# Editing a minibinder against a Hyphomicrobiales TIGR02301 family protein

Target sequence: MLRMAEVLGSLHYLRNLCGETSSEWRDRMDAIIAAENPDETERLRLVSSFNHGYRAFSDNYLRCTPSALAAIDRYMKEGESLSNEIISRYGN

Starting binder: MKKKKKKKLTPEEKKRKRILIIALEFLYLIIYLYLKKSGGNSPEKKRILRRIKKAIEANEEALA

This is the structural model for those sequences.
Amino acid sequence: MLRMAEVLGSLHYLRNLCGETSSEWRDRMDAIIAAENPDETERLRLVSSFNHGYRAFSDNYLRCTPSALAAIDRYMKEGESLSNEIISRYGN
Amino acid sequence: MKKKKKKKLTPEEKKRKRILIIALEFLYLIIYLYLKKSGGNSPEKKRILRRIKKAIEANEEALA
């Protein structure tokens, strides 16, 4: 879950940078916390991972460049892979 | 498919279902965005999204 939170943070920044201004990725993170109902320590770890992912790009990516678009594609593919791994582990 | 009455879940079983729901929701969003990028013209992606949504709903019902 920590890596998923990190991926959500990166996508939140990058996709908003590239014209998809929405709260969808933050809302997804909030939904994770609500569904997990974690203790304070686990909640802080999840939030910290999201912020880490966000800051990984917000510090150096100020414009929607081809490099930013490539990063979006990589993180979308990673998110799909992480999701499929968890679904395979927990869904059957 | 008809399910029996809801089974009481242990705390560990509930956590596993919550994790599963989180992963299904993330996958739903990703595939939704891929579908949107293609202009909504992928019947395959639409079927996948419906299956994911049904799986989410089933697991949420089991937790309720």

All structures and binding effects described here were computed rather than measured.

## The binder's first helix

The first variant, I19N/L20S/A23H, gave a large predicted loss against its parent, the starting binder. Binder Ile19 and Leu20 had covered target Tyr90, while Ala23 sat against target Ser83, Ile86 and Ile87. No reliable pose emerged, but polar side chains plausibly suit this mostly hydrophobic patch poorly.

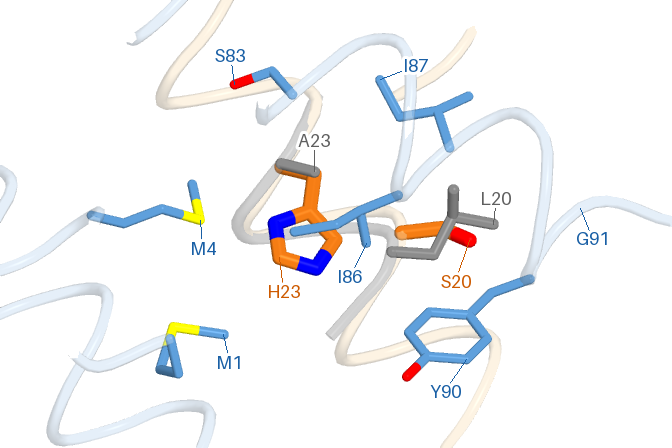
A23H and L20S near target Ile86, Ile87 and Tyr90, with old side chains gray, new ones orange and target residues blue. Only one of the repeated predictions is pictured each time, with dashes for its possible hydrogen bonds; a bond that most other predictions lack is treated as absent in the text.

K15R/E25Q left the modelled interface about as good as before and was not kept. Binder Arg15 formed a salt bridge with target Glu36, while Gln25 replaced a salt bridge to target Arg28 with a hydrogen bond. The effects may have cancelled, or both may have been small.

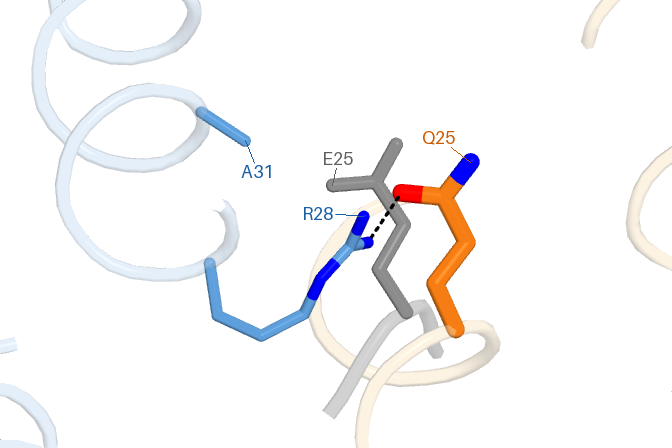
E25Q beside target Arg28 and Ala31.

With A23P/F26L/Y34F, the modelled interface deteriorated sharply. Binder Phe26 had filled a pocket lined by target Met4, Leu8 and Trp25, and Tyr34 had rested on target Met76. The new pose was uncertain, though a mid-helix proline is a likely culprit because it breaks backbone hydrogen bonding.

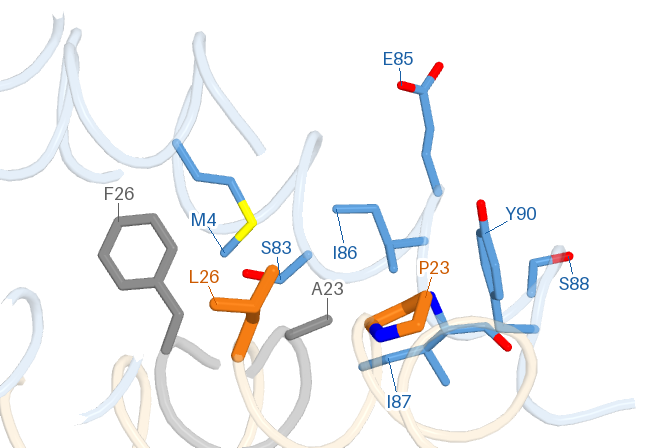
F26L and A23P laid onto the parent's pose, near target Met4, Ser83 and Ile86.

I19F/A23D/I30W underperformed in silico and could not be placed reliably. Binder Asp23 may have put a charge against the target's isoleucines, and tryptophan may have been too large where Ile30 had met target Met76, Gly79 and Glu80.

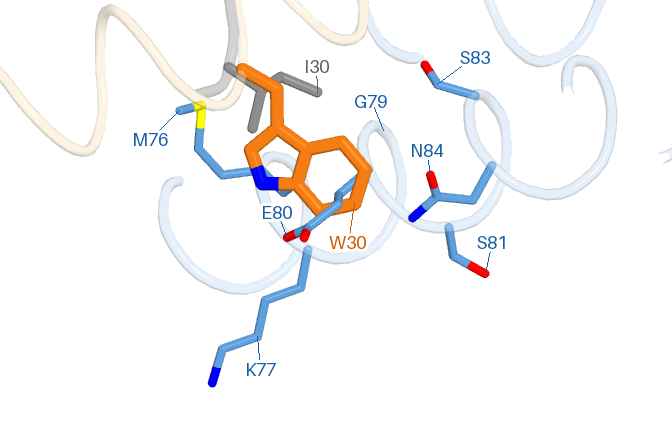
I30W laid onto the parent's pose, near target Met76, Gly79 and Glu80.

A23V/F26Y/L29Y was expected to reduce affinity greatly. Every edit enlarged an interface side chain, including binder Leu29, which had lain against target Glu24 and Trp25. Crowding or burial of the Tyr26 hydroxyl could be responsible, but there was no dependable pose to check.

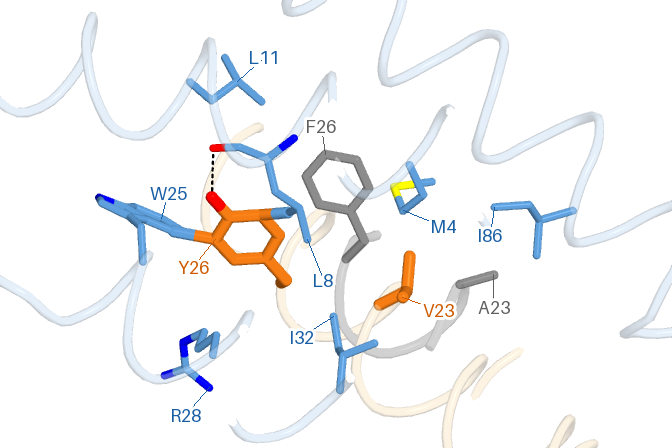
F26Y and A23V near target Met4, Leu8, Trp25 and Ile86.

L20F/F26A/Y34L also brought a large predicted loss, with no trustworthy pose. Alanine at binder position 26 would leave the target pocket largely empty, although the edits facing target Tyr90 and Met76 may have contributed.

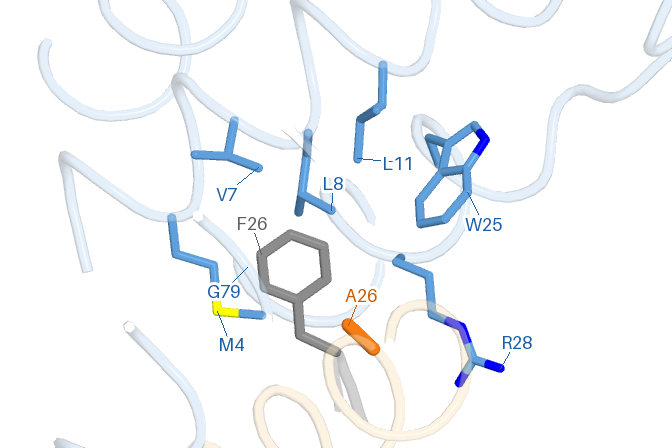
F26A among target Met4, Val7, Leu8 and Trp25.

## Around target Met4, Leu8 and Arg28

I22V/F26I/I48E far outperformed the parent in silico and took its place. Binder Ile26 kept target Met4 and Leu8, gave up Val7, Trp25 and Gly79, and reached Arg28, while binder Ile30 picked up target Trp25. Binder Val22 stayed on target Ile32 and exchanged Met1 and Glu36 for Ala31.

The smaller, branched side chains may have let the helix seat better. Glu48, on the binder's second helix, lay near the like-charged target Glu80, which offers no obvious benefit. No edit was tested alone.

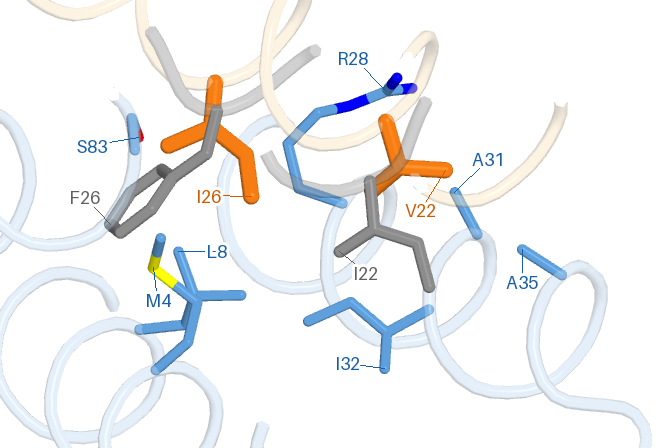
F26I and I22V with target Met4, Leu8, Arg28, Ala31 and Ile32.

R16I/I26M produced a predicted loss against this new parent. Binder Ile16 still touched target Tyr90, and Met26 kept the pocket contacts while adding target Ser83. Binder Ile19 and Ile30 lost target Ala35 and Trp25, respectively, but other contacts appeared, leaving no clear explanation.

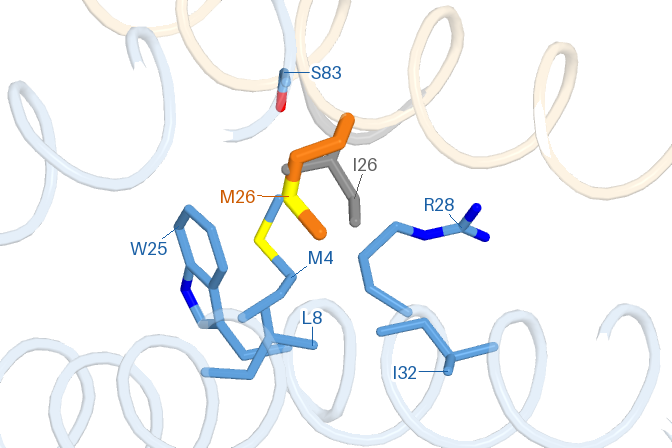
I26M among target Met4, Leu8, Arg28 and Ser83.

The modelled interface deteriorated greatly with L20A/E25I. Binder Ala20 retained target Tyr90 but no longer reached Ile87 or Gly91. Binder Ile25 still lay against target Arg28 without being able to pair with its charge, so lost packing and a lost salt bridge may have added up.

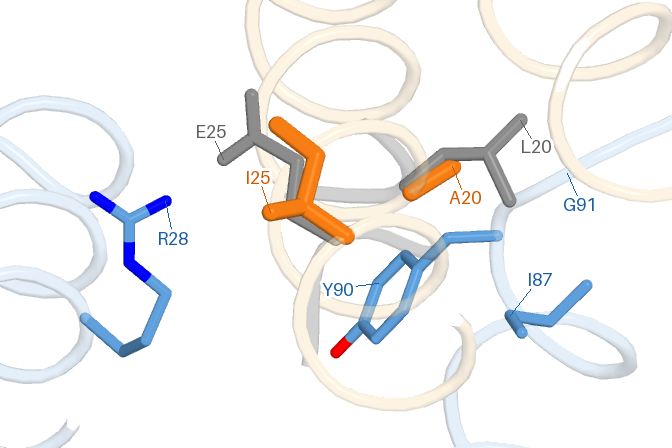
L20A and E25I with target Arg28, Ile87, Tyr90 and Gly91.

I26F/L33R was expected to reduce affinity. Binder Phe26 regained target Trp25 and Gly79 but lost Arg28. Binder Arg33 formed salt bridges with target Glu20 and Glu24, yet left Trp25 and Met76 and sat near the positive target Arg15. The new ion pairs apparently could not offset the other changes.

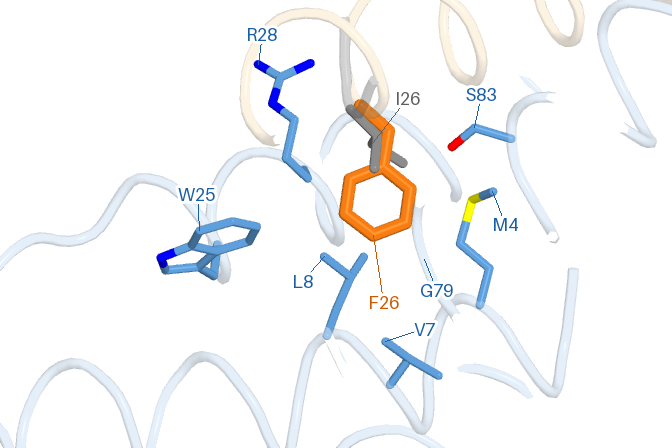
I26F near target Met4, Leu8, Trp25 and Gly79.

I26L/L33W/Y34L underperformed by a wide margin in silico. Binder Leu26 kept the pocket contacts and added target Trp25, whereas Trp33 traded target Trp25 for Ile72. Binder Leu34 only grazed target Met76. Poorer fit at this end of the helix is plausible, though the shape of Leu26 could also matter.

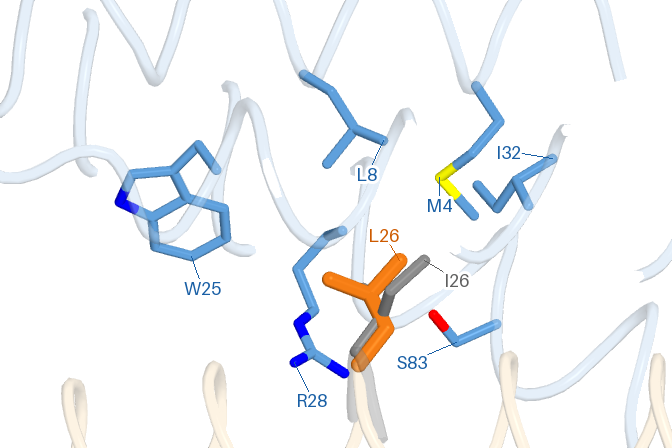
I26L among target Met4, Leu8, Trp25 and Arg28.

K7R/R51I/K53Q was essentially neutral in silico and was not carried forward. Binder position 7 lies in a loop and positions 51 and 53 in the second helix, and none engaged the target consistently before or after.

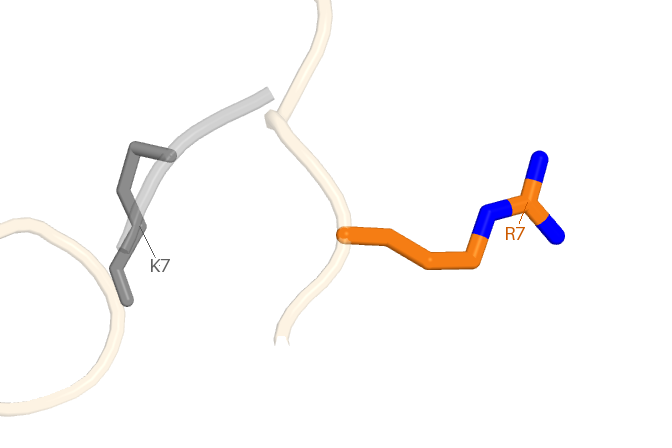
K7R, with the old binder laid onto the new pose and no target residue close enough to draw.

A large predicted loss followed I26E/L33Q. Binder Glu26 held only target Met4, and Gln33 hydrogen-bonded to target Arg15 but lost Trp25. The pose also shifted, consistent with the cost of stripping water from a carboxylate to put it in a hydrophobic pocket.

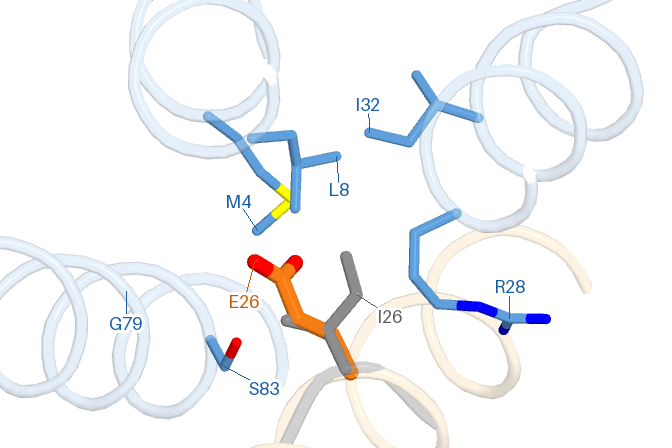
I26E near target Met4, Leu8 and Arg28.

## The flanks near target Glu20 and Asn84

With L27K/L29Y the modelled interface improved, and this variant became the parent. Binder Lys27 left target Glu80 and Ser83, kept Ile87 and hydrogen-bonded to Asn84. Binder Tyr29 preserved the packing against target Glu24 and Trp25 and added a hydrogen bond to Glu20.

Both side chains combine a nonpolar body with a polar tip, which may suit the borders of a hydrophobic patch. L29Y had also appeared in A23V/F26Y/L29Y, suggesting that the loss there arose from its companions or the different parent.

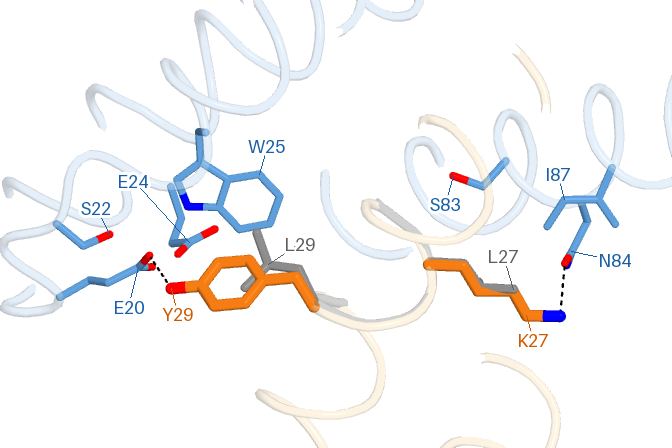
L27K and L29Y with target Glu20, Glu24, Trp25, Asn84 and Ile87.

L20A/Y29L/L33M underperformed the new parent in silico. Binder Leu29 lost the hydrogen bond to target Glu20, Ala20 withdrew from target Ile87 and Gly91, and Met33 exchanged target Trp25 for Glu20. Binder Arg18 also lost its hydrogen bond to the backbone of target Ala35, so several small costs may have accumulated.

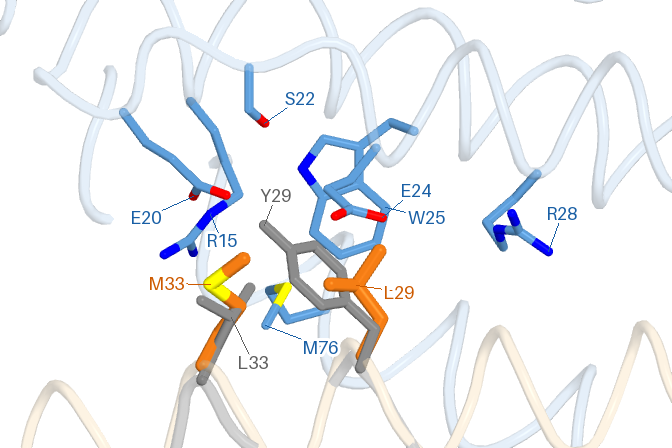
L33M and Y29L near target Arg15, Glu20, Trp25 and Met76.

Predicted affinity hardly changed with Y29L/L33M/K37D, and the parent stayed. Binder Leu29 again lacked the hydrogen bond, and Met33 lost target Met76, but Asp37 formed a salt bridge with target Arg15 where lysine had made no lasting contact. That bridge, the retained binder Leu20, or both could explain why this variant fared better than the previous one.

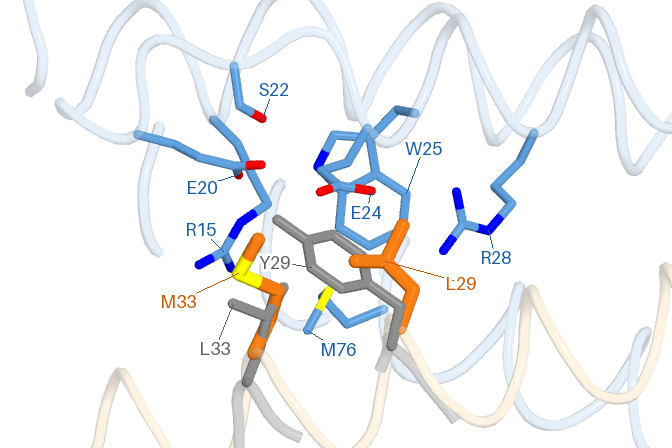
L33M and Y29L with target Arg15, Glu20, Trp25 and Arg28.

A23I/L24M/L33F was expected to reduce affinity substantially. Binder Ile23 touched more of the target than alanine had, Met24 stayed on target Ile87, and Phe33 lost target Trp25. Meanwhile, binder Lys27 lost its packing and Arg18 its hydrogen bond. Extra bulk at position 23 may have wedged these neighbours away.

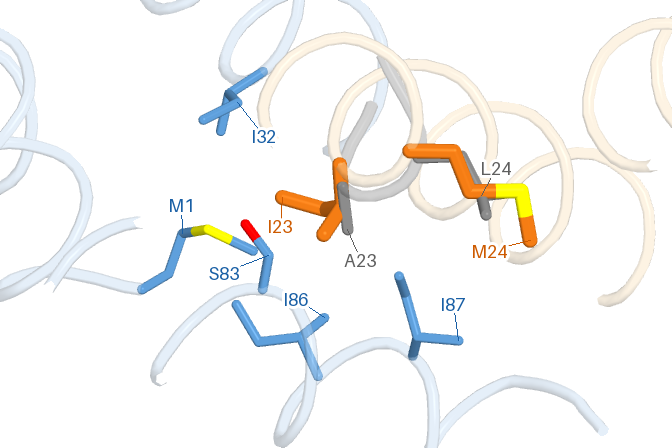
A23I and L24M near target Met1, Ser83, Ile86 and Ile87.

L20M/K27L/L33I gave a predicted loss. Binder Met20 and Ile33 kept their predecessors' partners, while Leu27 returned to target Glu80 and Ser83, giving up Ile87 and the hydrogen bond to Asn84. This hints that Lys27 was useful, although binder Lys37 also came near the like-charged target Arg15.

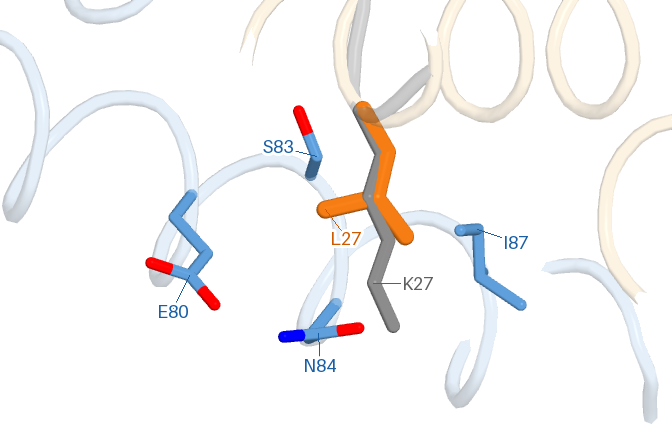
K27L among target Glu80, Ser83, Asn84 and Ile87.

L20A/Y34M roughly matched the parent in silico and was not adopted. Binder Ala20 again reached only target Tyr90, while Met34 kept target Met76 and added Lys77. Either Met34 compensated, or L20A costs little and the earlier losses involving it depended on the accompanying edits.

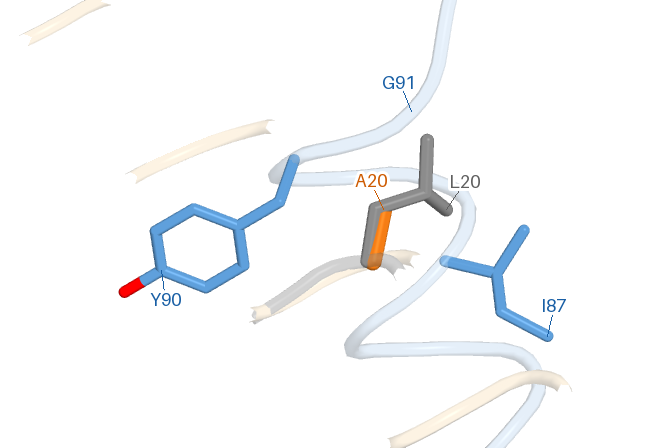
L20A beside target Ile87, Tyr90 and Gly91.

## The whole interface

The best design carried I22V/F26I/I48E and L27K/L29Y, a large predicted gain over the start, and its interface was modelled with confidence.

Final binder: MKKKKKKKLTPEEKKRKRILIVALEIKYYIIYLYLKKSGGNSPEKKRELRRIKKAIEANEEALA

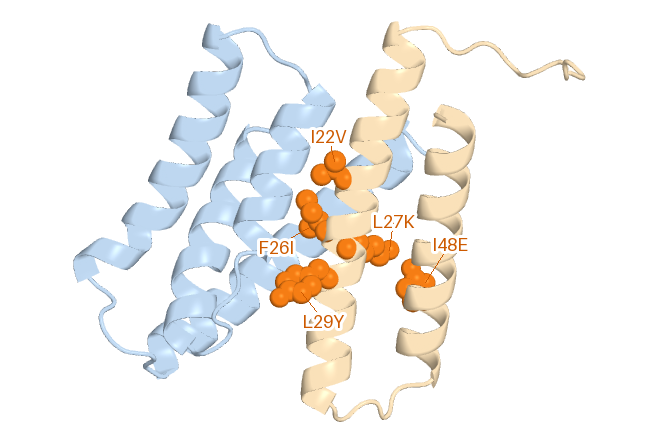
The final complex, with the target pale blue, the binder pale orange and side chains that differ from the start as orange spheres.

The predictions favor a helix with a compact hydrophobic centre: binder Ile26 against target Met4, Leu8 and Arg28, Val22 against target Ala31 and Ile32, and a small Ala23 against target Ile86. At one end, binder Ile19 and Leu20 cover target Tyr90, though position 20 showed some tolerance. At the other, aliphatic binder Ile30 and Leu33 cover target Trp25 and Met76.

Around that centre, they favor side chains with polar tips: binder Glu25 paired with target Arg28, Lys27 hydrogen-bonded to target Asn84, and Tyr29 hydrogen-bonded to target Glu20.

Because edits always came in groups, the cautions are inferences. Every variant that replaced binder Ala23 or Ile26 underperformed in silico, as did those with an aromatic, charged or strongly polar residue at position 33. The predictions therefore argue against adding bulk or charge at these positions, even when doing so creates new contacts.